The binder covers a broad stretch of its target, a NUDIX domain-containing protein from Actinomycetes: the hydrophobic face of a helix, neighbouring strands that carry arginines and glutamates, and the loops around them. Nothing here is measured, as structures and binding effects alike come from a model.

Target sequence: MSRGGQCAGVRAVRETARAPLVVEVDPARASVSAVSGLEDRFFAAVAARDLVRPSVRALVVHDGSVLVQRPADSAPGGGYAFIGGEYESGDSFESRLRKEIEEETTARLVSWRYLFVVENRFVHAGHRVHALEHYVLATLDTTDVKSREGHIVQEWLPLDALGSADLRPFAVRDVLANGHLEQVRHLVVDGLSETPDIGG

Starting design, an 80-residue minibinder: MDEEEEEYYYKRFEEELKNEGIKLSKSDKEAAAIWFEEVIEEFLEENEDDSEEEQEEELDELFKEMAKVIKNYKFILRMN

The predicted pose of the binder on its target:
């Protein structure tokens, strides 16, 4: 069944890689079956760091719409996130916001003010993620926002359509959709009540 | 695989990430390096009997798959 296919990543590909002809096994199969579990092993390596992940994210609202991002190879409506990025040593909120916005888009940051923090704890692929997400209200120098990176596109979503939009985290989407940005200071999104994999 | 050989493969992988506009935080780079070392050693061992041309072709595909993993990871972080 489909779960058995996931376990296929542990197969010993070396046993079949010795096909005698130059016309070997399917290169796509060999590439995939030669090294397995790529995603799970990456997430495990990240999870082994056991770090809290601070980030800053921008709410950019204009003319009844909010600016969001999706993967360029996804369909419109197929999952959106806010612009922003991880807060690293040496950053201020302003410097990180400016860096993410101006590296990823043709827009520039004009002004911002702090709104709220989100404790976002969840499990993905069996590994815990513990984020502290800082949300700000930001203004850009243009509403004609173009991507500078080929794998990301920006879109404007009407605020009155957010209730059905796959814009995450849903708690922030809902605050924005309900017009509660000025009343919220702190949100907790807790997905850790699920059974953890091994506490690692 | 010695350190010089490992560094060669890792630099190629970093160029693939750069070409795709994929950036990692310092912390995630450390995790990625550990992950990359394990994956590339396994790849080279499992494909040691292939010709150099076949290995290079398969390695290019592997790097694209690994880049996709990182891209998806970054999106998951943003989406949750």
């Amino acid at each position: 069944m489909s779960r058995g296919g996931q376990c296929a990543g542990v197969r010993a590909v070396r046993e079949t890689a010795r096909a005698p002809l130059v016309v070997e096994v399917d290169p796509a199969r060999a590439s995939v079956s030669a090294v397995s579990g790529l995603e799970d092993r990456f997430f495990a390596a990240v999870a082994a760091r056991d770090l809290v992940r601070p980030s800053v994210r921008a709410l950019v609202v204009h003319d009844g719409s909010v600016l969001v991002q999706r993967p360029a190879d996804s369909a419109p409506g197929g999952g959106y996130a806010f612009i922003g990025g991880e807060y690293e040593s040496g950053d201020s909120f302003e410097s990180r916001l400016r860096k993410e916005i101006e590296e990823e888009t043709t827009a520039r940051l004009v002004s911002w003010r702090y709104l709220f923090v989100v404790e976002n704890r969840f499990v993905h692929a069996g590994h815990r993620v513990h984020a502290l997400e800082h949300y700000v209200l930001a203004t850009l120098d243009t509403t004609d926002v173009k991507s500078r990176e080929g794998h990301i596109v920006q879109e404007w979503l009407p605020l009155d359509a957010l209730g059905s939009a796959d814009l995450r985290p849903f708690a922030v989407r809902d605050v924005l959709a309900n017009g509660h940005l000025e009343q919220v200071r702190h949100l907790v999104v807790d997905g850790l009540s699920e059974t953890p994999d091994i506490g690692g | 695989m010695d350190e010089e050989e490992e560094e060669y493969y890792y630099k190629r992988f970093e160029e693939e990430l750069k070409n795709e506009g994929i950036k990692l935080s310092k912390s995630d780079k450390e995790a990625a390096a550990i992950w990359f070392e394990e994956v590339i050693e396994e790849f080279l061992e499992e494909n040691e009997d292939d010709s150099e041309e076949e290995q290079e072709e398969e390695l290019d595909e592997l790097f694209k798959e690994m880049a996709k993993v990182i891209k998806n990871y970054k999106f998951i972080l943003r989406m949750n």

At the outset, the binder's second and third helices rest against target L38, F42 and V46, while its tail reaches target R57, G79 and F122. Each round makes its substitutions in the best design so far.

What does G21->N do in a binder loop?

Result: Predicted binding is essentially unchanged. The glycine only grazes target E149 and H151, whereas asparagine forms a hydrogen bond to E149. That bond may be worth little more than the bonds to water it replaces. The starting design stays.

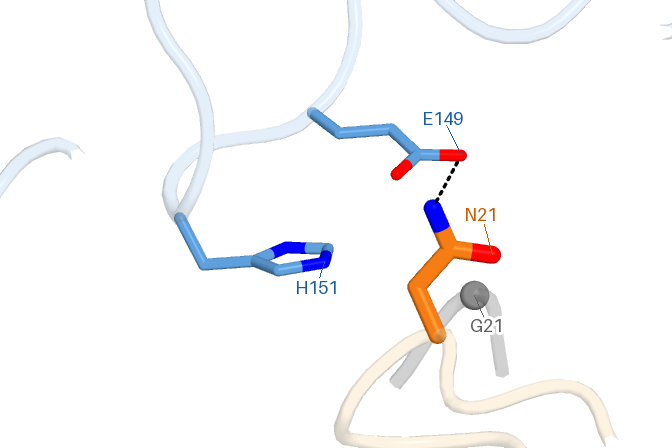
G21->N near target E149 and H151, with the old side chain in gray, the new one in orange and target residues in blue. These views use one predicted model apiece and draw its polar contacts as dashes; some don't hold up in repeat predictions, and the text doesn't count them.

How does L62->W + Y73->L fare in the third helix?

Result: The prediction holds level, and the pair is not kept. Tryptophan retains the contact with target L38 and adds V35. Leucine covers target F42, F43 and V46 as the tyrosine does, but cannot hydrogen-bond to R53. Hydrophobic cover may be enough at binder position 73, although the two effects could also cancel.

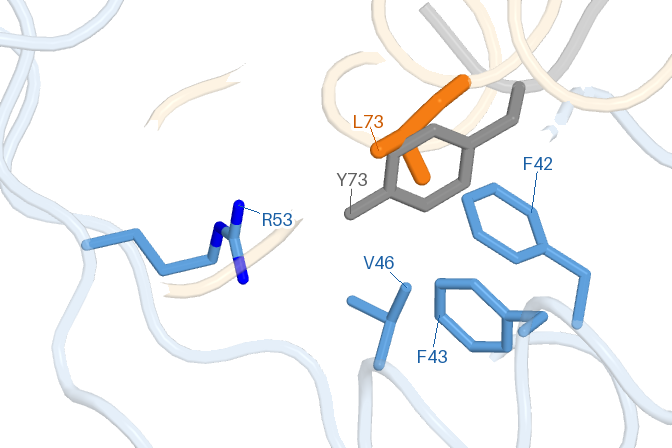
Y73->L with target F42, F43, V46 and R53.

What comes of L77->E, near the end of that helix?

Result: A predicted loss, so leucine remains. It lies against target R53, and glutamate turns that contact into a salt bridge. However, the new negative charge also sits close to target E86, and repulsion probably combines with lost packing to outweigh the attraction.

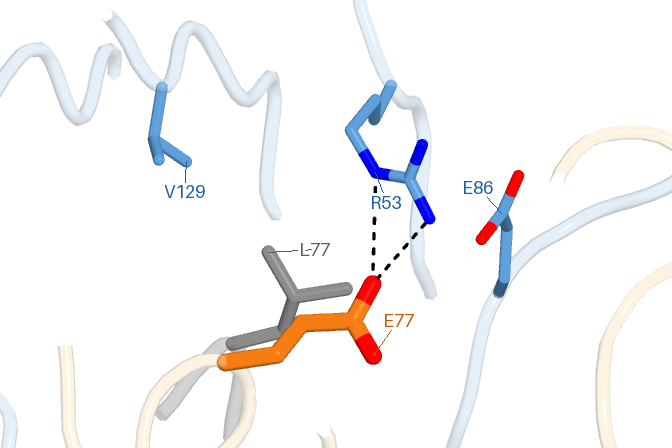
L77->E with target R53, E86 and V129.

What happens with K71->R, also in the third helix?

Result: This round brings a predicted gain, and R71 is carried forward. Lysine scarcely reaches target H151, while arginine settles against it, plausibly because its flat guanidinium group suits the histidine ring. The binder also shifts, adding hydrogen bonds from its K26 to the backbone of target S89 and from its S27 to target E86, so the benefit may not be purely local.

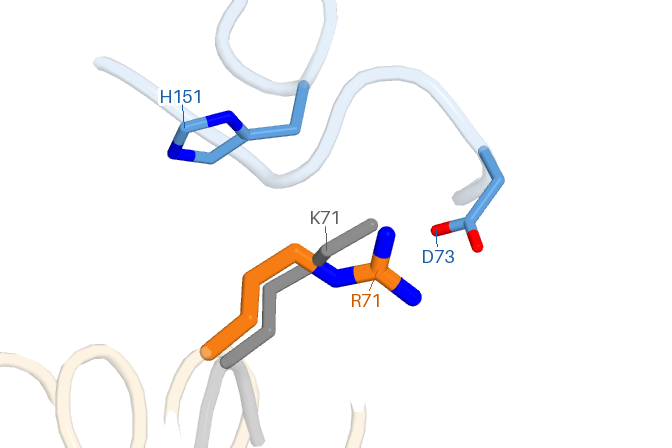
K71->R with target D73 and H151.

How does S25->T affect the design, in the loop before the second helix?

Result: No real change is predicted, and serine stays. Serine both touches target E86 and hydrogen-bonds to it, whereas threonine keeps only the packing. This particular bond therefore seems dispensable.

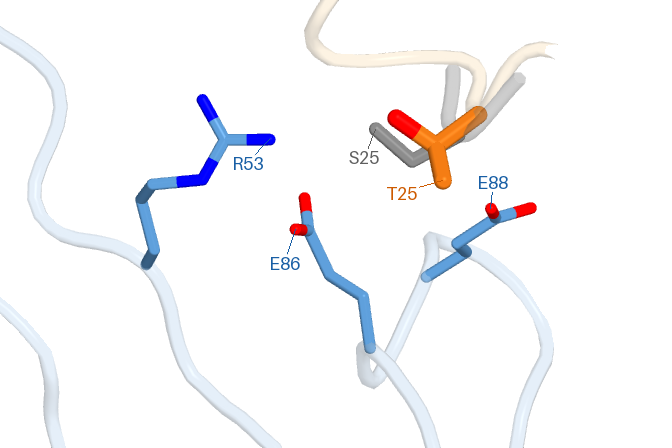
S25->T with target R53, E86 and E88.

What about F43->V + E46->W in the binder's second helix?

Result: The pair gives a predicted loss and is dropped. The phenylalanine lightly brushes target A34 and V35, and the smaller valine brushes only V35. Tryptophan lies against target A30 and A34, where glutamate makes little contact. Farther away, backbone hydrogen bonds between binder E20 and target H151 and between binder K26 and target E88 disappear. The added packing apparently fails to compensate, but neither substitution can be blamed alone.

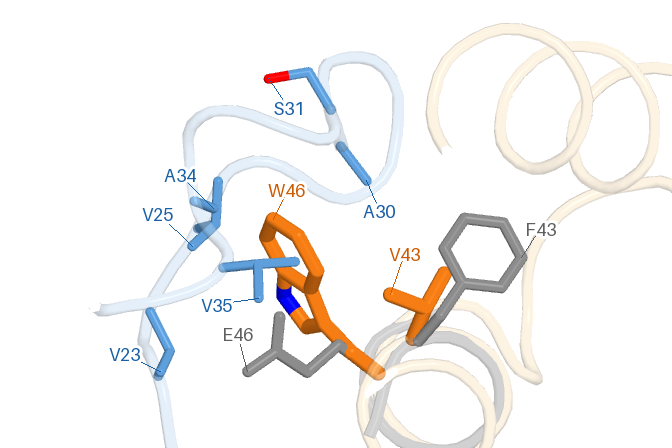
F43->V + E46->W near target A30, A34 and V35, with the old binder laid onto the new pose.

Where does V69->L + Y73->N, in the third helix, take the design?

Result: To a large predicted loss, so neither is kept. Leucine still meets target L38 and E39 but leaves F42. Asparagine keeps target F43 and hydrogen-bonds to H124, giving up the tyrosine's contacts with F42, V46 and R53. Since leucine at binder position 73 preserves the hydrophobic contacts in an earlier, neutral pair, uncovering target F42 and V46 is a likely cause, though this round does not separate the substitutions.

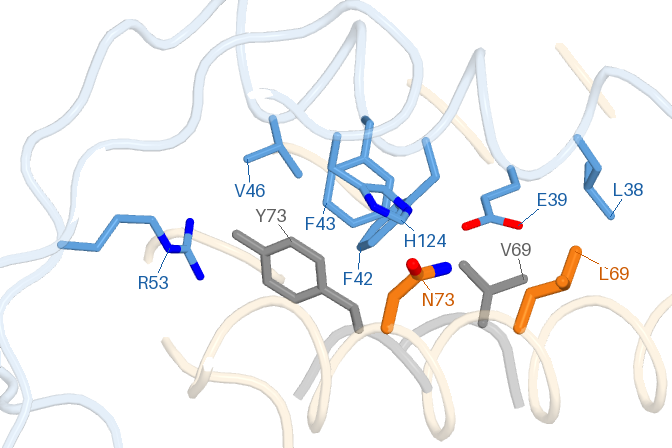
V69->L + Y73->N with target L38, E39, F42, F43, V46, R53 and H124.

What follows from E30->D in the second helix?

Result: Predicted binding stays about where it is, and glutamate is retained. Both side chains rest against target R49, and the shorter aspartate also makes a salt bridge with it. An ion pair with such a flexible partner may add little.

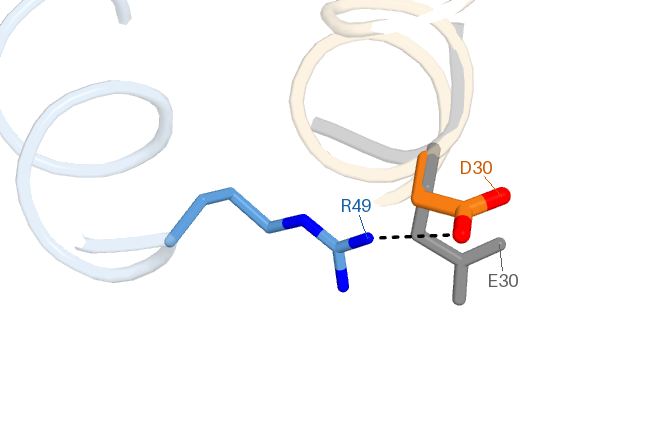
E30->D with target R49.

And A31->Q, one residue along?

Result: The prediction is a tie, so alanine stays. Its methyl group sits against target A45 and V46. Glutamine keeps both contacts, extends to target R49 and hydrogen-bonds to the backbone of A45. Losses elsewhere, including binder L62 against target L38, may offset these additions.

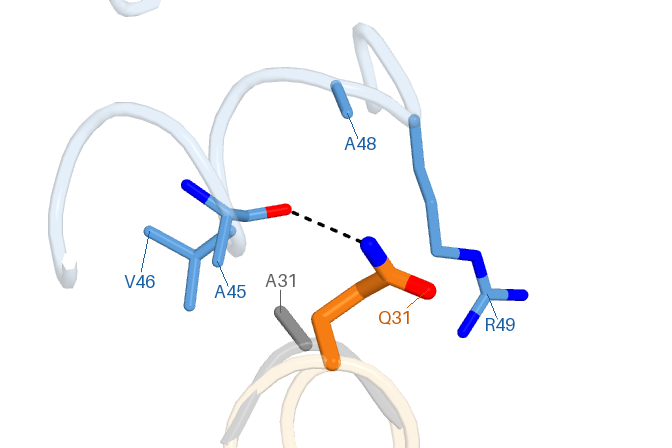
A31->Q with target A45, V46, A48 and R49.

What does D28->T + M79->W do, in the second helix and the tail?

Result: A loss is predicted, and the pair is set aside. Threonine touches target V46 and removes a negative charge from beside E86, but gives up the aspartate's salt bridge to R53. Tryptophan extends the methionine's contact with target G79 to Y80. The missing salt bridge is a plausible cause, but neither change is tested alone.

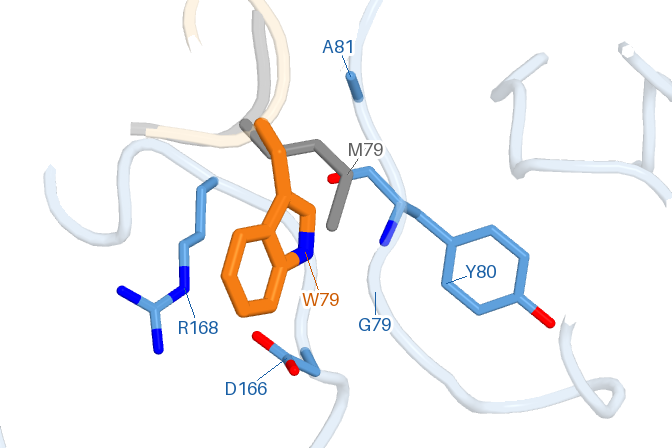
M79->W with target G79, Y80, A81, D166 and R168.

How does A31->L + E38->N turn out in the second helix?

Result: The predicted loss is large, and both are discarded. Leucine adds target F42 and R49 to the alanine's contacts, while asparagine, like the glutamate before it, only skims target R41. The binder moves, and its K26 loses contact with target E88 and S89. Leucine looks the likelier cause, but the pair alone cannot establish that.

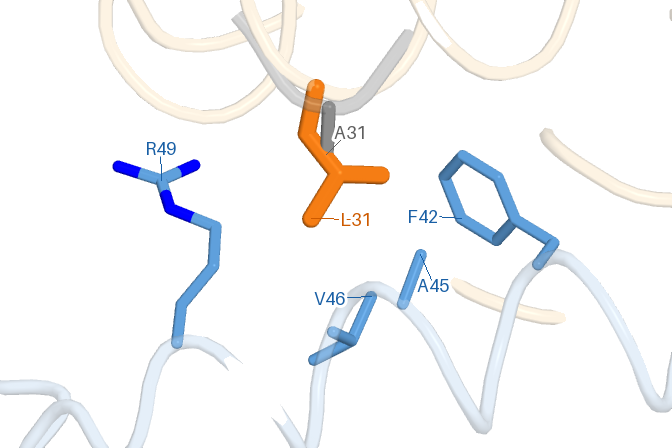
A31->L with target F42, A45, V46 and R49.

What does E38->T do on its own?

Result: It is predicted to be neutral and is not adopted. Threonine turns a marginal contact with target R41 into a hydrogen bond. Meanwhile, the bonds from binder E20 to target H151 and from binder K26 to target S89 are lost, perhaps balancing it.

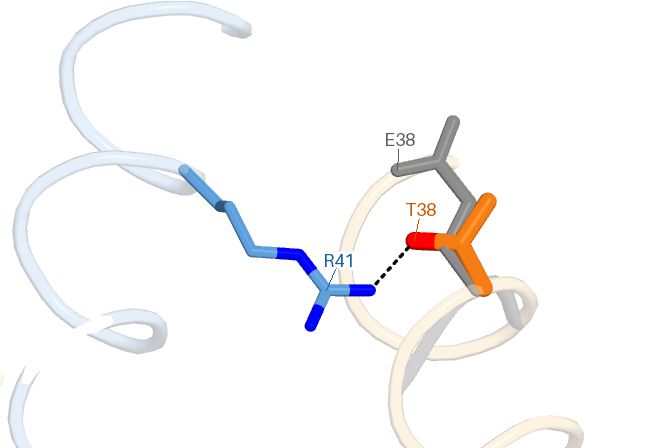
E38->T with target R41, the old binder laid onto the new pose.

What is the effect of F75->V + R78->Y, late in the third helix?

Result: A predicted loss leaves the best design so far as it is. Phenylalanine fits among target R70, P71, H151 and I152, of which valine reaches only P71. Tyrosine lies against target R57 and G85 and bonds to the backbone of E86, but forfeits the arginine's salt bridges to E100 and E104 and its backbone hydrogen bond to R57. Either the reduced packing or the missing charge could be responsible.

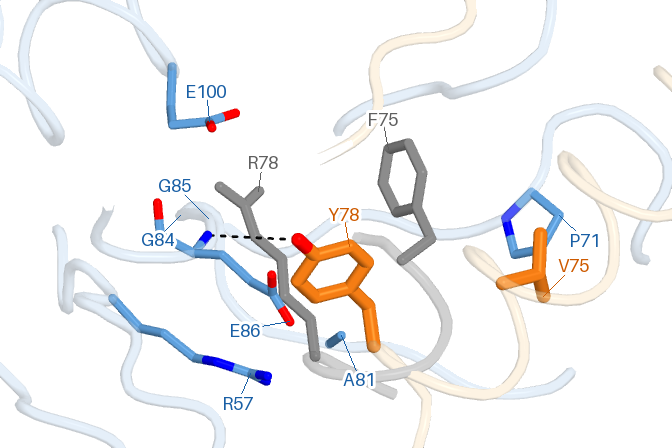
F75->V + R78->Y with target R57, P71, G85, E86 and E100.

How does the design respond to I70->Y in the same helix?

Result: With a predicted loss, so isoleucine stays. Both residues lie against target F42, so the local contacts do not explain the difference. As the binder shifts, its F75 leaves target H151 and its K74 comes near target R53 while pairing with E86, which suggests that the larger ring forces a wider adjustment.

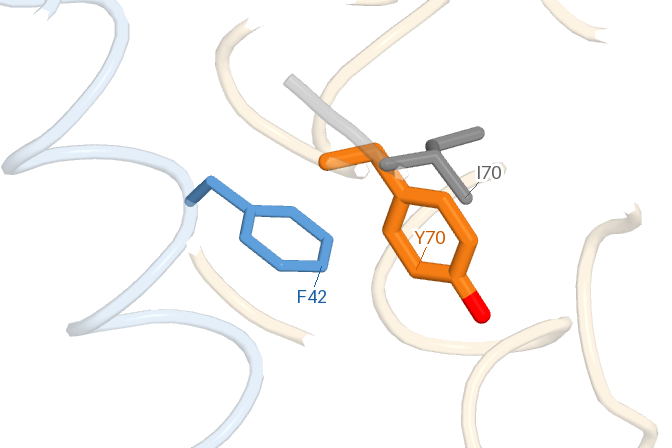
I70->Y with target F42.

What comes of S27->L + V69->H, in the second and third helices?

Result: Little changes in predicted binding, and neither is carried forward. Leucine trades the serine's hydrogen bond to target E86 for packing against L51 and R53. Histidine keeps target L38 and E39 but loses F42, as leucine does at this position. Losing that one contact thus seems tolerable, at least alongside the new packing.

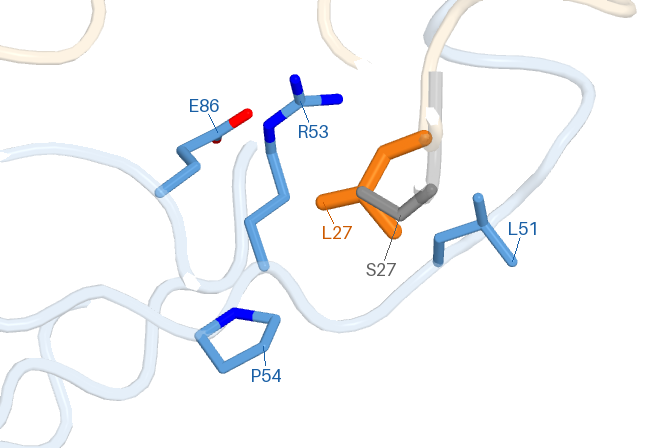
S27->L with target L51, R53, P54 and E86.

What does A31->L do by itself?

Result: It produces a large predicted loss with no help from E38->N, and alanine stays. Leucine again reaches beyond target A45 and V46 to F42 and R49, and binder K26 again leaves target E88 and S89. Size alone is not the explanation, because glutamine is tolerated. More likely, the branched leucine wedges against the target helix where a slender glutamine can bend aside.

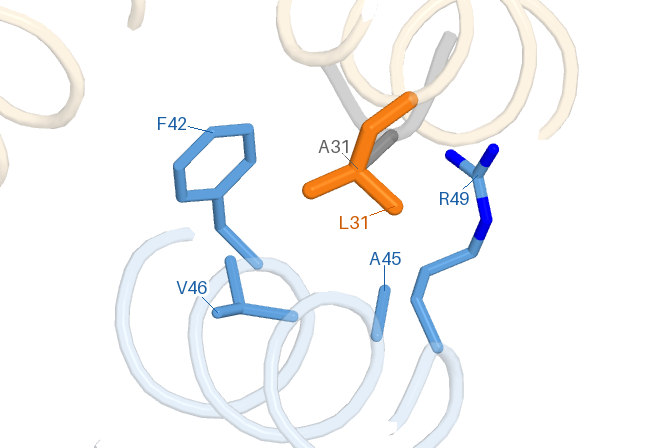
A31->L with target F42, A45, V46 and R49.

How does D50->F + F75->W fare, in the loop after the second helix and in the third helix?

Result: The pair earns a predicted gain and joins R71 in the best design so far. The aspartate has no lasting contact with the target, whereas phenylalanine lies against target S31 and V32. Tryptophan keeps target R70, P71 and I152 and exchanges H151 for Q69. Both rings plausibly bury more surface, but their shares of the credit are unknown.

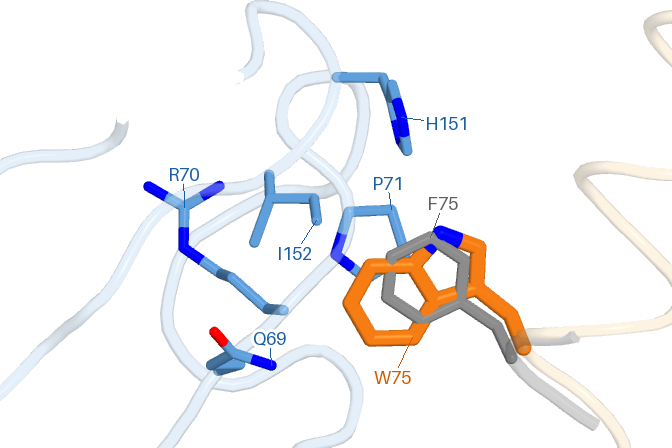
F75->W with target Q69, R70, P71, H151 and I152.

What happens with I76->V, next to that tryptophan?

Result: Predicted binding is much the same, and isoleucine remains. Both side chains touch target H124, and the binder holds its position, so the extra carbon of isoleucine appears to contribute little.

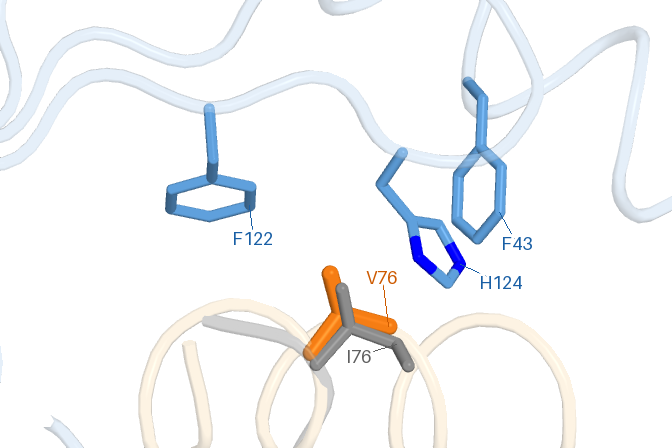
I76->V with target F43, F122 and H124.

The best design overall carries K71->R + D50->F + F75->W. It shows a large predicted gain over the start, and its interface is modelled with confidence.

Final sequence: MDEEEEEYYYKRFEEELKNEGIKLSKSDKEAAAIWFEEVIEEFLEENEDFSEEEQEEELDELFKEMAKVIRNYKWILRMN

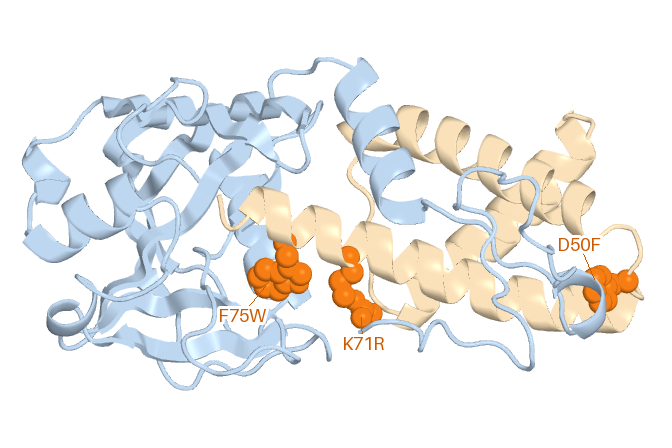
The whole final complex, with the target in pale blue, the binder in pale orange and its substituted side chains F50, R71 and W75 as orange spheres.

What does this target want from a binder?

The predictions favor hydrophobic cover over target V35, L38, F42, F43 and V46, supplied by binder W35, V39, L62, M66, V69, I70 and Y73, with alanine at position 31 fitting closely against the target helix. Around this core, they favor arginine at binder position 71 against target H151 and, tested together, aromatic rings at 50 and 75 against the target patches at V32 and P71. The favored design also keeps an acid at binder position 28 for target R53, a base at 78 for target E104, and a nonpolar residue at 77.

They argue against leucine at binder position 31, tyrosine at 70, and an acid at 77, where target E86 lies close by. Evidence from pairs also cautions against a small polar residue at 73, a smaller side chain at 75, removing the charges at 28 or 78, and F43->V + E46->W. Binder K26 comes away from target E88 in every large predicted loss, so that packing looks worth preserving. An extra hydrogen bond or salt bridge at binder positions 21, 30 or 38 brings no clear predicted gain.